Scientist: The target is a poly A polymerase head domain-containing protein from Pseudorhodoferax soli. Its site spans several strands, with neighbouring loops and helices.

Target sequence: MFRDEIGGSDENGYARLGGKGVHGDPFIDLKLFCHGDSGTPDALFGADFSLDVSHRDFACNSVYYDPINEVLIDPTGRGISDAEKMLLHVVCDPQLRRPASVGQVSLRYFKFLLRGFQPTAATRKAIEERFIPCLSALTDADRLGYIKRQIFGKLAASEHADAKARLEAAVKSCTVTGLWNECFEPICGEMCT

Starting 63-residue minibinder: MKFRFSSPFFFEVRYTFPNGSTLNLFIYLNVSEPLTKKEFEELIPRILERLFDFLERRFYKRR

A model of the two together, with the target as the first chain:
């Protein structure tokens, strides 16, 4: 691996082609299959699709393509159809992942709701009971950084007030008491300044 | 310079279905020999062209 010649390294499980040192230059991120603890010094990598899927969020984000054999690989058996139907089906077990990673899946859940995806009943129950409690494992800075980059940063400034209202509605639709006020409202208020 | 990873790797492509919904698709690569940056930059457009042709046959032309 020639890690110093690219924007990442094998030990971090990614490499960036292009974009180095020049704003706006196009780039491509290359990523390794995750077998555990991605983004930490203890990260494990490998070649097993099922293990990589177990570290993802939803079936619709767990579909691969093999360009040599020209085949789609859908380890969950439902990733393609879920994506086409805009369904969210959780594929990871929160007991087998770090609390901060589980908390991040909760943020991704709301992001996808704003994109028009709908959870299965089982996914809604799992998110509310097993994933959302782990939002407290993320710092305010972690939650702010995600919301800024992944929700508001993909929108024009004129769309931010509407996006905030829609995010508030989505968060308040959960049965978790106080979630908006405790984990979102202070962060979203700062983004309006 | 050459790129070699200790295991298979992927890059992400977003495909839009006819109904407007999207699929985040992960292009699986398992190279036995290191590739230069130029070789990667030449390879990716060819992969994408074949991929989108394949997806059109799979989701548009066979429906």
């Amino acid at each position: 691996m020639f890690r110093d010649e690219i924007g990442g390294s094998d030990e971090n499980g990614y490499a960036r082609l292009g974009g180095k040192g020049v704003h706006g230059d196009p780039f491509i991120d290359l990523k390794l299959f995750c077998h555990g603890d991605s983004g930490t010094p203890d990260a494990l990598f490998g070649a097993d699709f099922s293990l990589d899927v177990s570290h993802r969020d939803f079936a619709c984000n767990s579909v691969y393509y093999d360009p040599i054999n020209e085949v789609l690989i859908d380890p969950t058996g439902r990733g393609i159809s879920d994506a086409e139907k805009m369904l969210l089906h959780v594929v990871c077990d929160p007991q087998l992942r770090r609390p901060a990673s589980v908390g991040q899946v909760s943020l991704r859940y709301f992001k996808f709701l704003l994109r028009g995806f709908q959870p299965t009943a089982a996914t809604r129950k799992a998110i509310e009971e097993r994933f959302i409690p782990c939002l407290s494992a993320l710092t305010d800075a972690d939650r702010l950084g995600y919301i800024k980059r992944q929700i508001f940063g993909k929108l024009a400034a004129s769309e931010h007030a509407d996006a905030k209202a829609r995010l508030e509605a989505a968060v308040k639709s959960c049965t978790v008491t106080g979630l908006w006020n405790e984990c979102f409202e202070p962060i979203c208020g700062e983004m309006c300044t | 310079m050459k790129f070699r990873f200790s295991s298979p790797f992927f890059f992400e492509v977003r495909y839009t279905f006819p109904n407007g919904s999207t699929l985040n698709l992960f292009i699986y690569l398992n190279v036995s020999e290191p590739l230069t940056k130029k070789e990667f930059e030449e390879l990716i457009p060819r992969i994408l062209e074949r991929l989108f042709d394949f997806l059109e046959r799979r989701f548009y032309k066979r429906r």

Colleague: Every structure and every gain, loss or tie here is computed, not measured. Each trial modifies the parent, the best design so far.

Scientist: Binder Ser7 touches target Gly46, and binder Phe26 meets Arg56, Asn61 and Tyr64. Does p.Ser7Gly/p.Phe26Gly lose or gain affinity?

Colleague: It loses heavily in prediction, with no reliable pose. Position 26 forms backbone hydrogen bonds with target Val63 and Tyr65, and glycine may loosen that strand, though either substitution could be responsible.

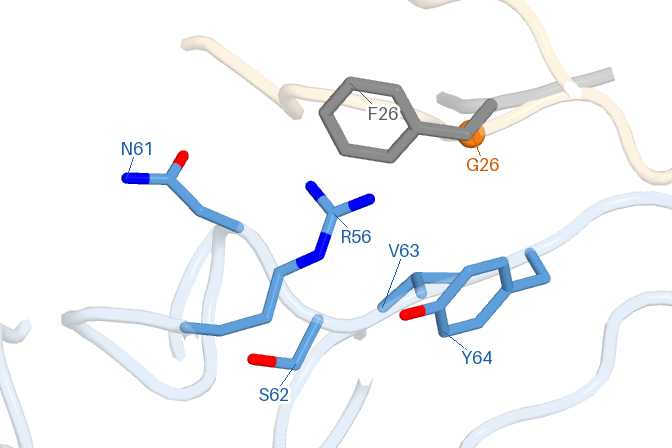
Substitution p.Phe26Gly, old side chain gray and new residue orange, with target Arg56, Asn61 and Tyr64 in blue. Here and below, any dashes link polar atoms that lie close in one sampled model; the text counts only contacts that most of the models share.

Scientist: Consider p.Phe10Lys/p.Ile47Val. Binder Phe10 lies against target Lys31 and Phe33, and binder Ile47 against Pro67. Does it raise, lower or preserve binding?

Colleague: It lowers predicted binding. Both positions keep those contacts. Lys10 adds a salt bridge to target Asp52 but sits near Arg56, whose repulsion may outweigh it.

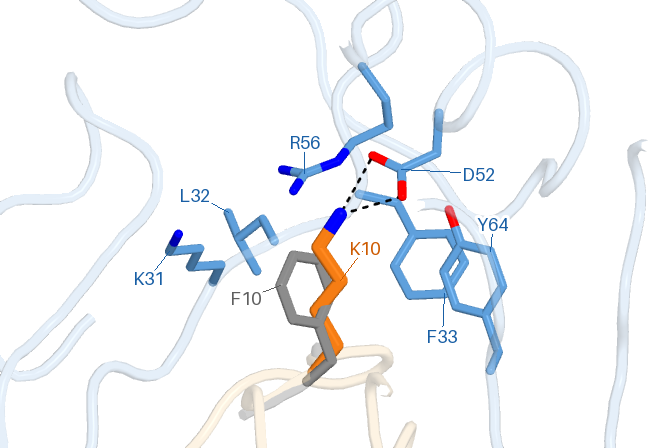
Substitution p.Phe10Lys near target Lys31, Phe33, Asp52 and Arg56.

Scientist: Binder Phe3 touches target Ile6 and Leu17, binder Phe10 meets Lys31 and Phe33, and binder Phe17 meets Ala83 and Glu84. Is p.Phe3Ile/p.Phe10Gln/p.Phe17Leu favourable or unfavourable?

Colleague: Neither; it looks neutral in prediction, so the parent stays. Ile3 keeps only target Ile6, binder Leu17 keeps both partners, and Gln10 adds hydrogen bonds to target Asp52 and Arg56. Gains and losses may cancel.

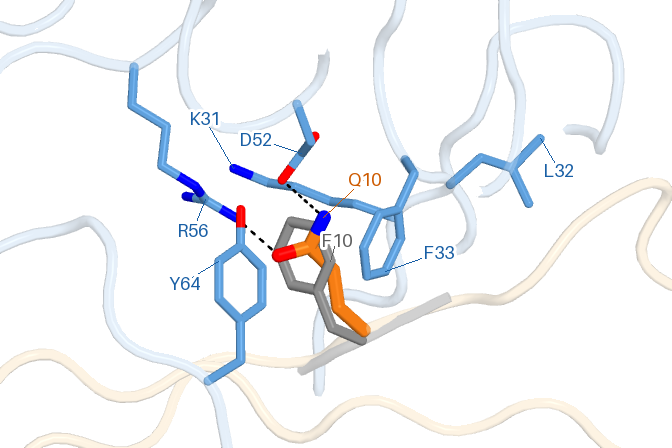
Substitution p.Phe10Gln near target Phe33, Asp52 and Arg56.

Scientist: Binder Lys2 grazes target Phe2 and Glu5, while binder Phe17 rests on Ala83 and Glu84. With p.Lys2Arg/p.Phe17Pro, would the complex be more or less stable?

Colleague: Much less stable, by prediction, and no dependable pose emerges. Proline lacks a backbone amide hydrogen and may disrupt the binder's first strand.

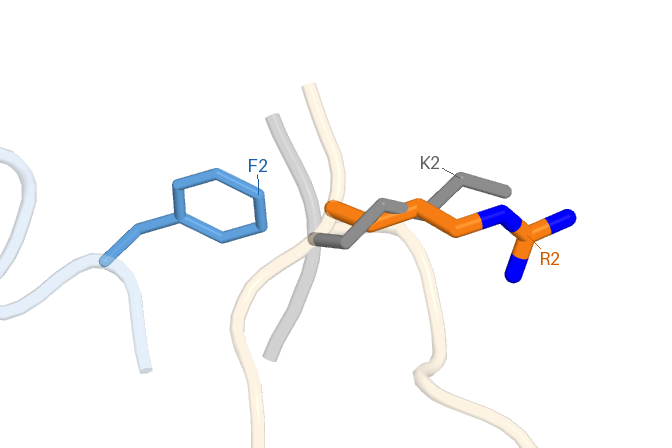
Substitution p.Lys2Arg, overlaid on the parent's pose, near target Phe2.

Scientist: Add a change at binder Phe9, which touches target Leu30, to that pair. Does p.Lys2Arg/p.Phe9Arg/p.Phe17Pro favour or disfavour binding?

Colleague: It strongly disfavours predicted binding, again without a reliable pose. The pair already does that, so Arg9's own effect is unknown.

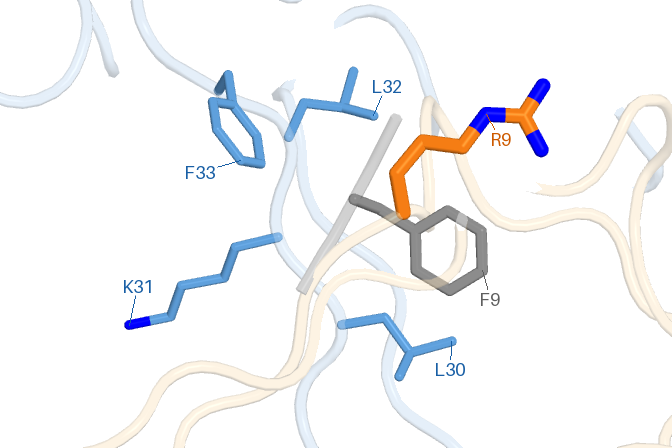
Substitution p.Phe9Arg, overlaid on the parent's pose, near target Leu30 and Leu32.

Scientist: Binder Ser21 hydrogen-bonds to the target backbone at Ala83 and Glu84, binder Asn24 bonds to Asn61, and binder Leu25 contacts Val63 and Leu72. Is p.Ser21Met/p.Asn24Gln/p.Leu25Arg neutral?

Colleague: No, it's predicted to be very detrimental, and the binder cannot be placed confidently. Losing serine's hydroxyl and pushing a charge against hydrophobic residues are both plausible causes.

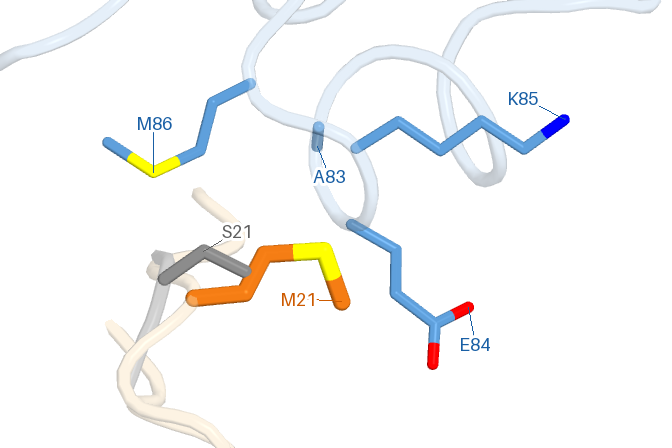
Substitution p.Ser21Met, overlaid on the parent's pose, near target Ala83, Glu84 and Met86.

Scientist: Binder Phe5 covers target Ala15, Leu30 and Leu32, binder Ser7 touches Gly46, and binder Phe9 touches Leu30. Does p.Phe5Thr/p.Ser7Tyr/p.Phe9Arg lose or gain affinity?

Colleague: It loses a great deal of predicted affinity. Tyr7 and Arg9 reach target Leu32, but Thr5 makes no lasting contact, probably leaving that hydrophobic patch poorly covered.

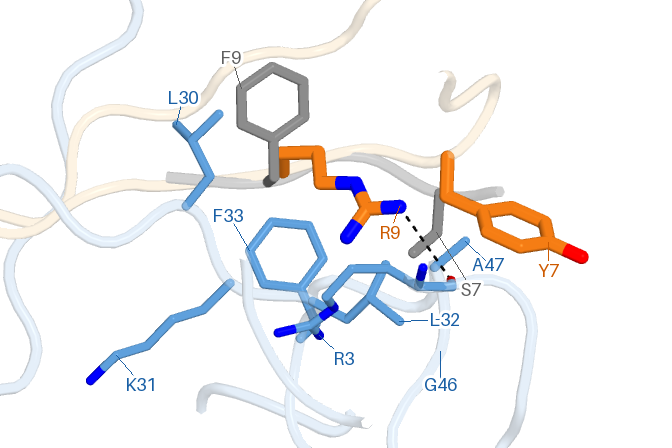
Substitutions p.Ser7Tyr/p.Phe9Arg near target Leu30, Leu32 and Gly46.

Scientist: Consider p.Phe3Ile/p.Phe17Leu/p.Phe26Ala. These rings respectively meet target Ile6 and Leu17; Ala83 and Glu84; and Arg56, Asn61 and Tyr64. Does binding rise, fall or hold?

Colleague: Predicted binding rises, and this becomes the parent. Ile3 moves to target Ala15, binder Leu17 keeps its partners, and Ala26 retains target Tyr64 and the backbone pairing. Binder Glu12 gains a salt bridge to target Arg56, perhaps using room the ring at 26 vacates, though no substitution is tested alone. Ring loss therefore seems unlikely to explain the glycine trial.

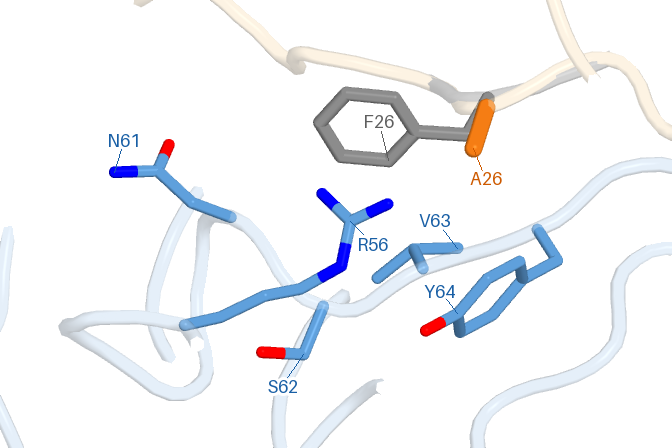
Substitution p.Phe26Ala near target Arg56, Val63 and Tyr64.

Scientist: Binder Phe5 now touches target Leu30 and Leu32, and binder Ile47 still meets Pro67. State whether p.Phe5Met/p.Ile47Val is favourable or unfavourable.

Colleague: Neither; the prediction is about level, so the parent stands. Both keep their contacts, and Met5 adds target Ala15. Other hydrophobic side chains apparently serve here.

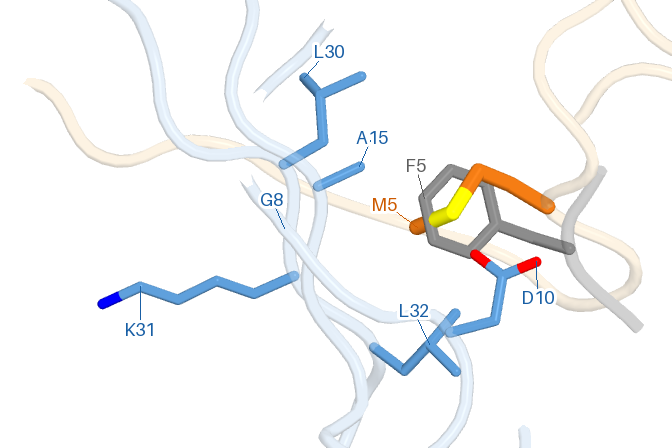
Substitution p.Phe5Met near target Ala15, Leu30 and Leu32.

Scientist: Binder Arg4 brushes target Asp10, and binder Tyr28 contacts Phe33, Phe49 and Asp66. Would p.Arg4Ser/p.Tyr28Ile make the complex more or less stable?

Colleague: More stable, as modelled, and both substitutions carry forward. Ser4 only brushes Asp10 too. Ile28 nestles against target Phe49, Tyr64 and Tyr65, keeping the backbone bond to Tyr65, while binder Phe5 gains target Tyr14 and Lys31. Isoleucine's preference for strands may help, though Ser4 could contribute.

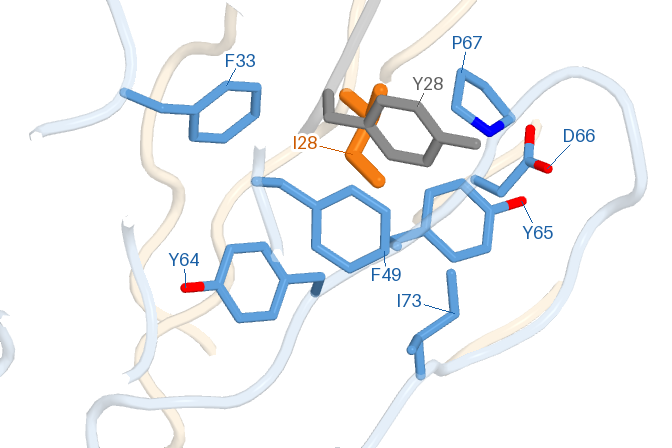
Substitution p.Tyr28Ile near target Phe49, Tyr64 and Tyr65.

Scientist: Binder Phe10 now spans target Lys31, Leu32 and Phe33. Binder Leu23 and Leu25 share target Val63, with Leu25 also reaching Leu72. Does p.Phe10Gln/p.Leu23Phe/p.Leu25Val favour or disfavour binding?

Colleague: It disfavours it in prediction. Gln10 hydrogen-bonds to target Asp52, Arg56 and the Leu32 backbone, but Phe23 shifts to target Ala83 and Val25 to target Tyr64. Poorer packing over Val63 may be the cost.

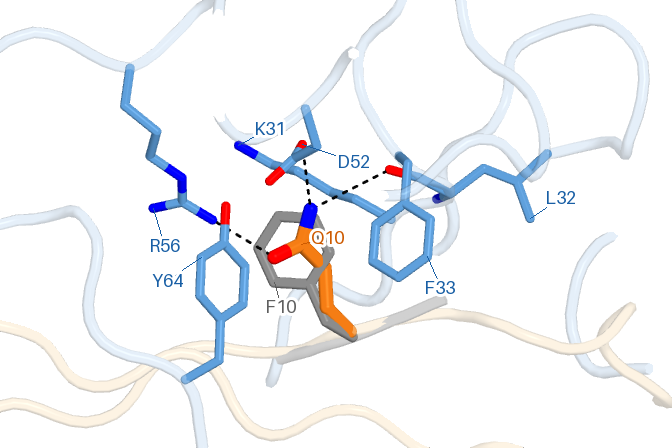
Substitution p.Phe10Gln near target Leu32, Asp52 and Arg56.

Scientist: Binder Ser6 skims target Leu32 and Ala47, and binder Ile28 sits among Phe49, Tyr64 and Tyr65. Is p.Ser6Ile/p.Ile28Lys neutral?

Colleague: No, it's computed to be severely detrimental, leaving no trustworthy pose. That aromatic cluster probably accommodates lysine's charge poorly.

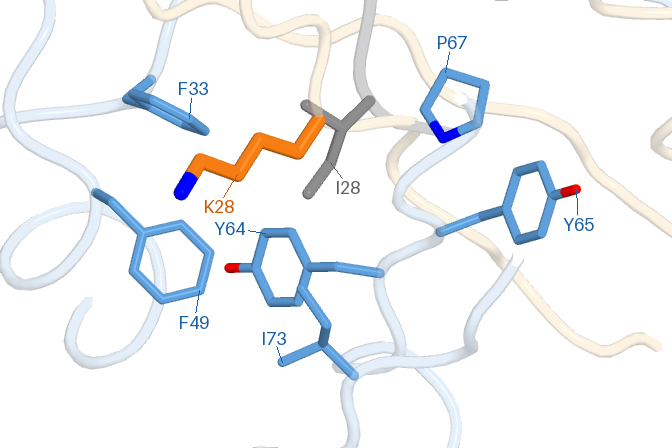
Substitution p.Ile28Lys near target Phe49, Tyr64 and Tyr65.

Scientist: Binder Phe10 covers target Lys31 through Phe33, binder Ala26 touches Tyr64, and binder Lys37 touches target Leu17. Does p.Phe10Asp/p.Ala26Gln/p.Lys37Glu lose or gain affinity?

Colleague: Predicted affinity drops sharply. Asp10 and Gln26 both engage target Arg56, but the pose shifts, Glu37 disengages and binder Phe5 loses much of its packing. Repulsion between Asp10 and target Asp52 may contribute.

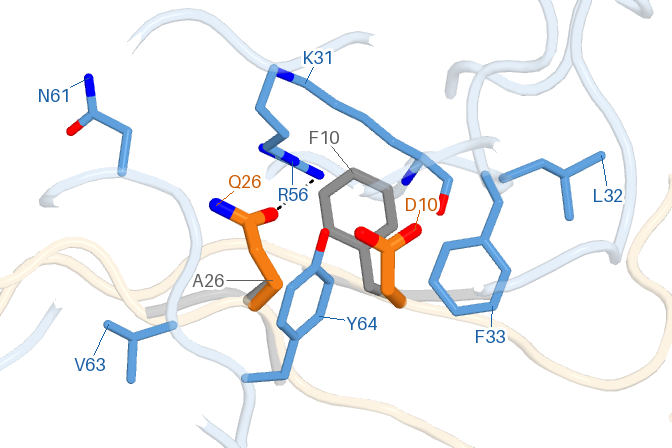
Substitutions p.Phe10Asp/p.Ala26Gln near target Lys31, Arg56 and Tyr64.

Scientist: Consider p.Phe10Tyr/p.Phe40Ile. Binder Phe10 covers that same stretch, and binder Phe40 meets target Leu17 and Leu30. Does it raise, lower or preserve binding?

Colleague: It preserves predicted binding, and the parent remains. Both replacements keep those partners, suggesting that another ring suits position 10 and a smaller hydrophobe suffices at 40.

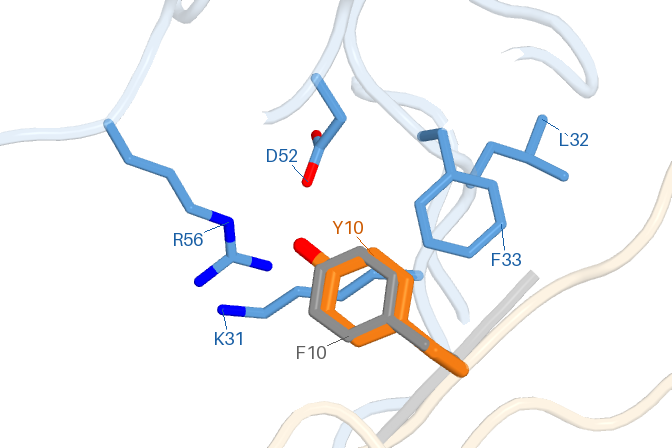
Substitution p.Phe10Tyr near target Lys31, Leu32 and Phe33.

Scientist: Binder Phe5 contacts target Tyr14, Ala15 and Leu30 through Leu32, while binder Phe11 contacts target Ile28 and Leu30. Is p.Phe5Ser/p.Phe11Ala favourable or unfavourable?

Colleague: Highly unfavourable, by prediction. The binder shifts, Ser5 meets target Phe33, and Ala11 scarcely reaches target Ile28 and Asp29. Such small side chains probably cannot anchor the patch around Leu30.

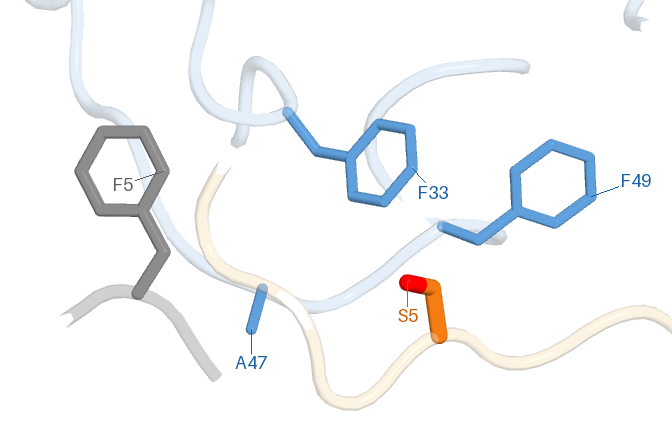
Substitution p.Phe5Ser, with the parent overlaid on the new pose, near target Phe33, Ala47 and Phe49.

Scientist: Binder Phe10 lies along target Lys31 through Phe33, binder Leu23 touches Val63, and binder Glu41 grazes Gly18. Would p.Phe10Gln/p.Leu23Phe/p.Glu41Arg make the complex more or less stable?

Colleague: Less stable, as computed. Gln10 bonds to target Asp52 and Arg56, Phe23 touches target Val63 and Ala83, and Arg41 finds no steady partner. Both trials combining Gln10 and Phe23 lose binder Glu12's salt bridge to target Lys31, a possible shared cause.

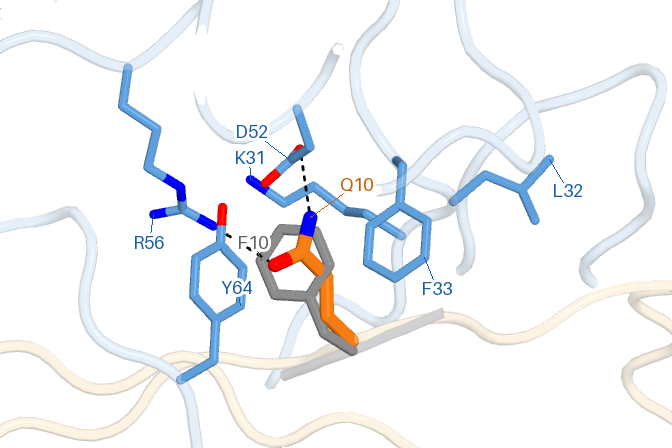
Substitution p.Phe10Gln near target Lys31, Asp52 and Arg56.

Scientist: Which design is best overall?

Colleague: The one carrying p.Phe3Ile/p.Arg4Ser/p.Phe17Leu/p.Phe26Ala/p.Tyr28Ile, predicted to bind far better than the start, with a confidently modelled interface.

Its sequence: MKISFSSPFFFEVRYTLPNGSTLNLAIILNVSEPLTKKEFEELIPRILERLFDFLERRFYKRR

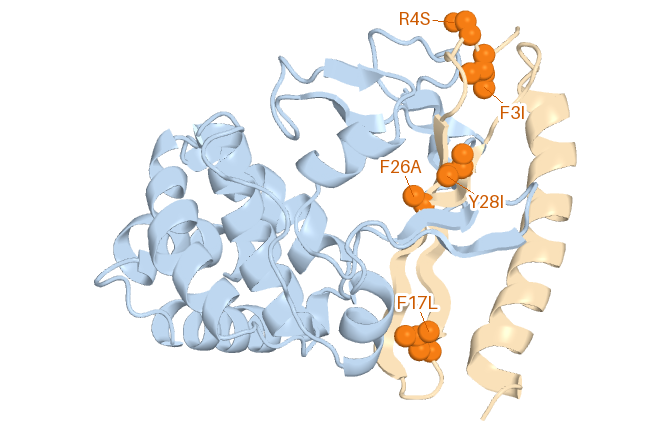
The final complex, target pale blue and binder pale orange, with side chains differing from the start as orange spheres.

Scientist: What does this target want from a binder?

Colleague: The predictions favour backbone pairing surrounded by hydrophobic packing. Binder position 10 pairs with target Lys31, and positions 26 and 28 with the target strand carrying Val63 and Tyr65. They favour an aromatic ring at 10, although glutamine is tolerated in one combination, with alanine at 26 and isoleucine at 28.

Sizeable hydrophobes at binder positions 5, 9, 11 and 40 cover target Leu30, leucines at 23 and 25 cover target Val63, and binder Glu12 pairs with target Lys31 and Arg56.

Since substitutions come in groups, the cautions are inferences: avoid glycine or proline in the binder's strands, small residues at 5 and 11, and charges at 10, 25 and 28.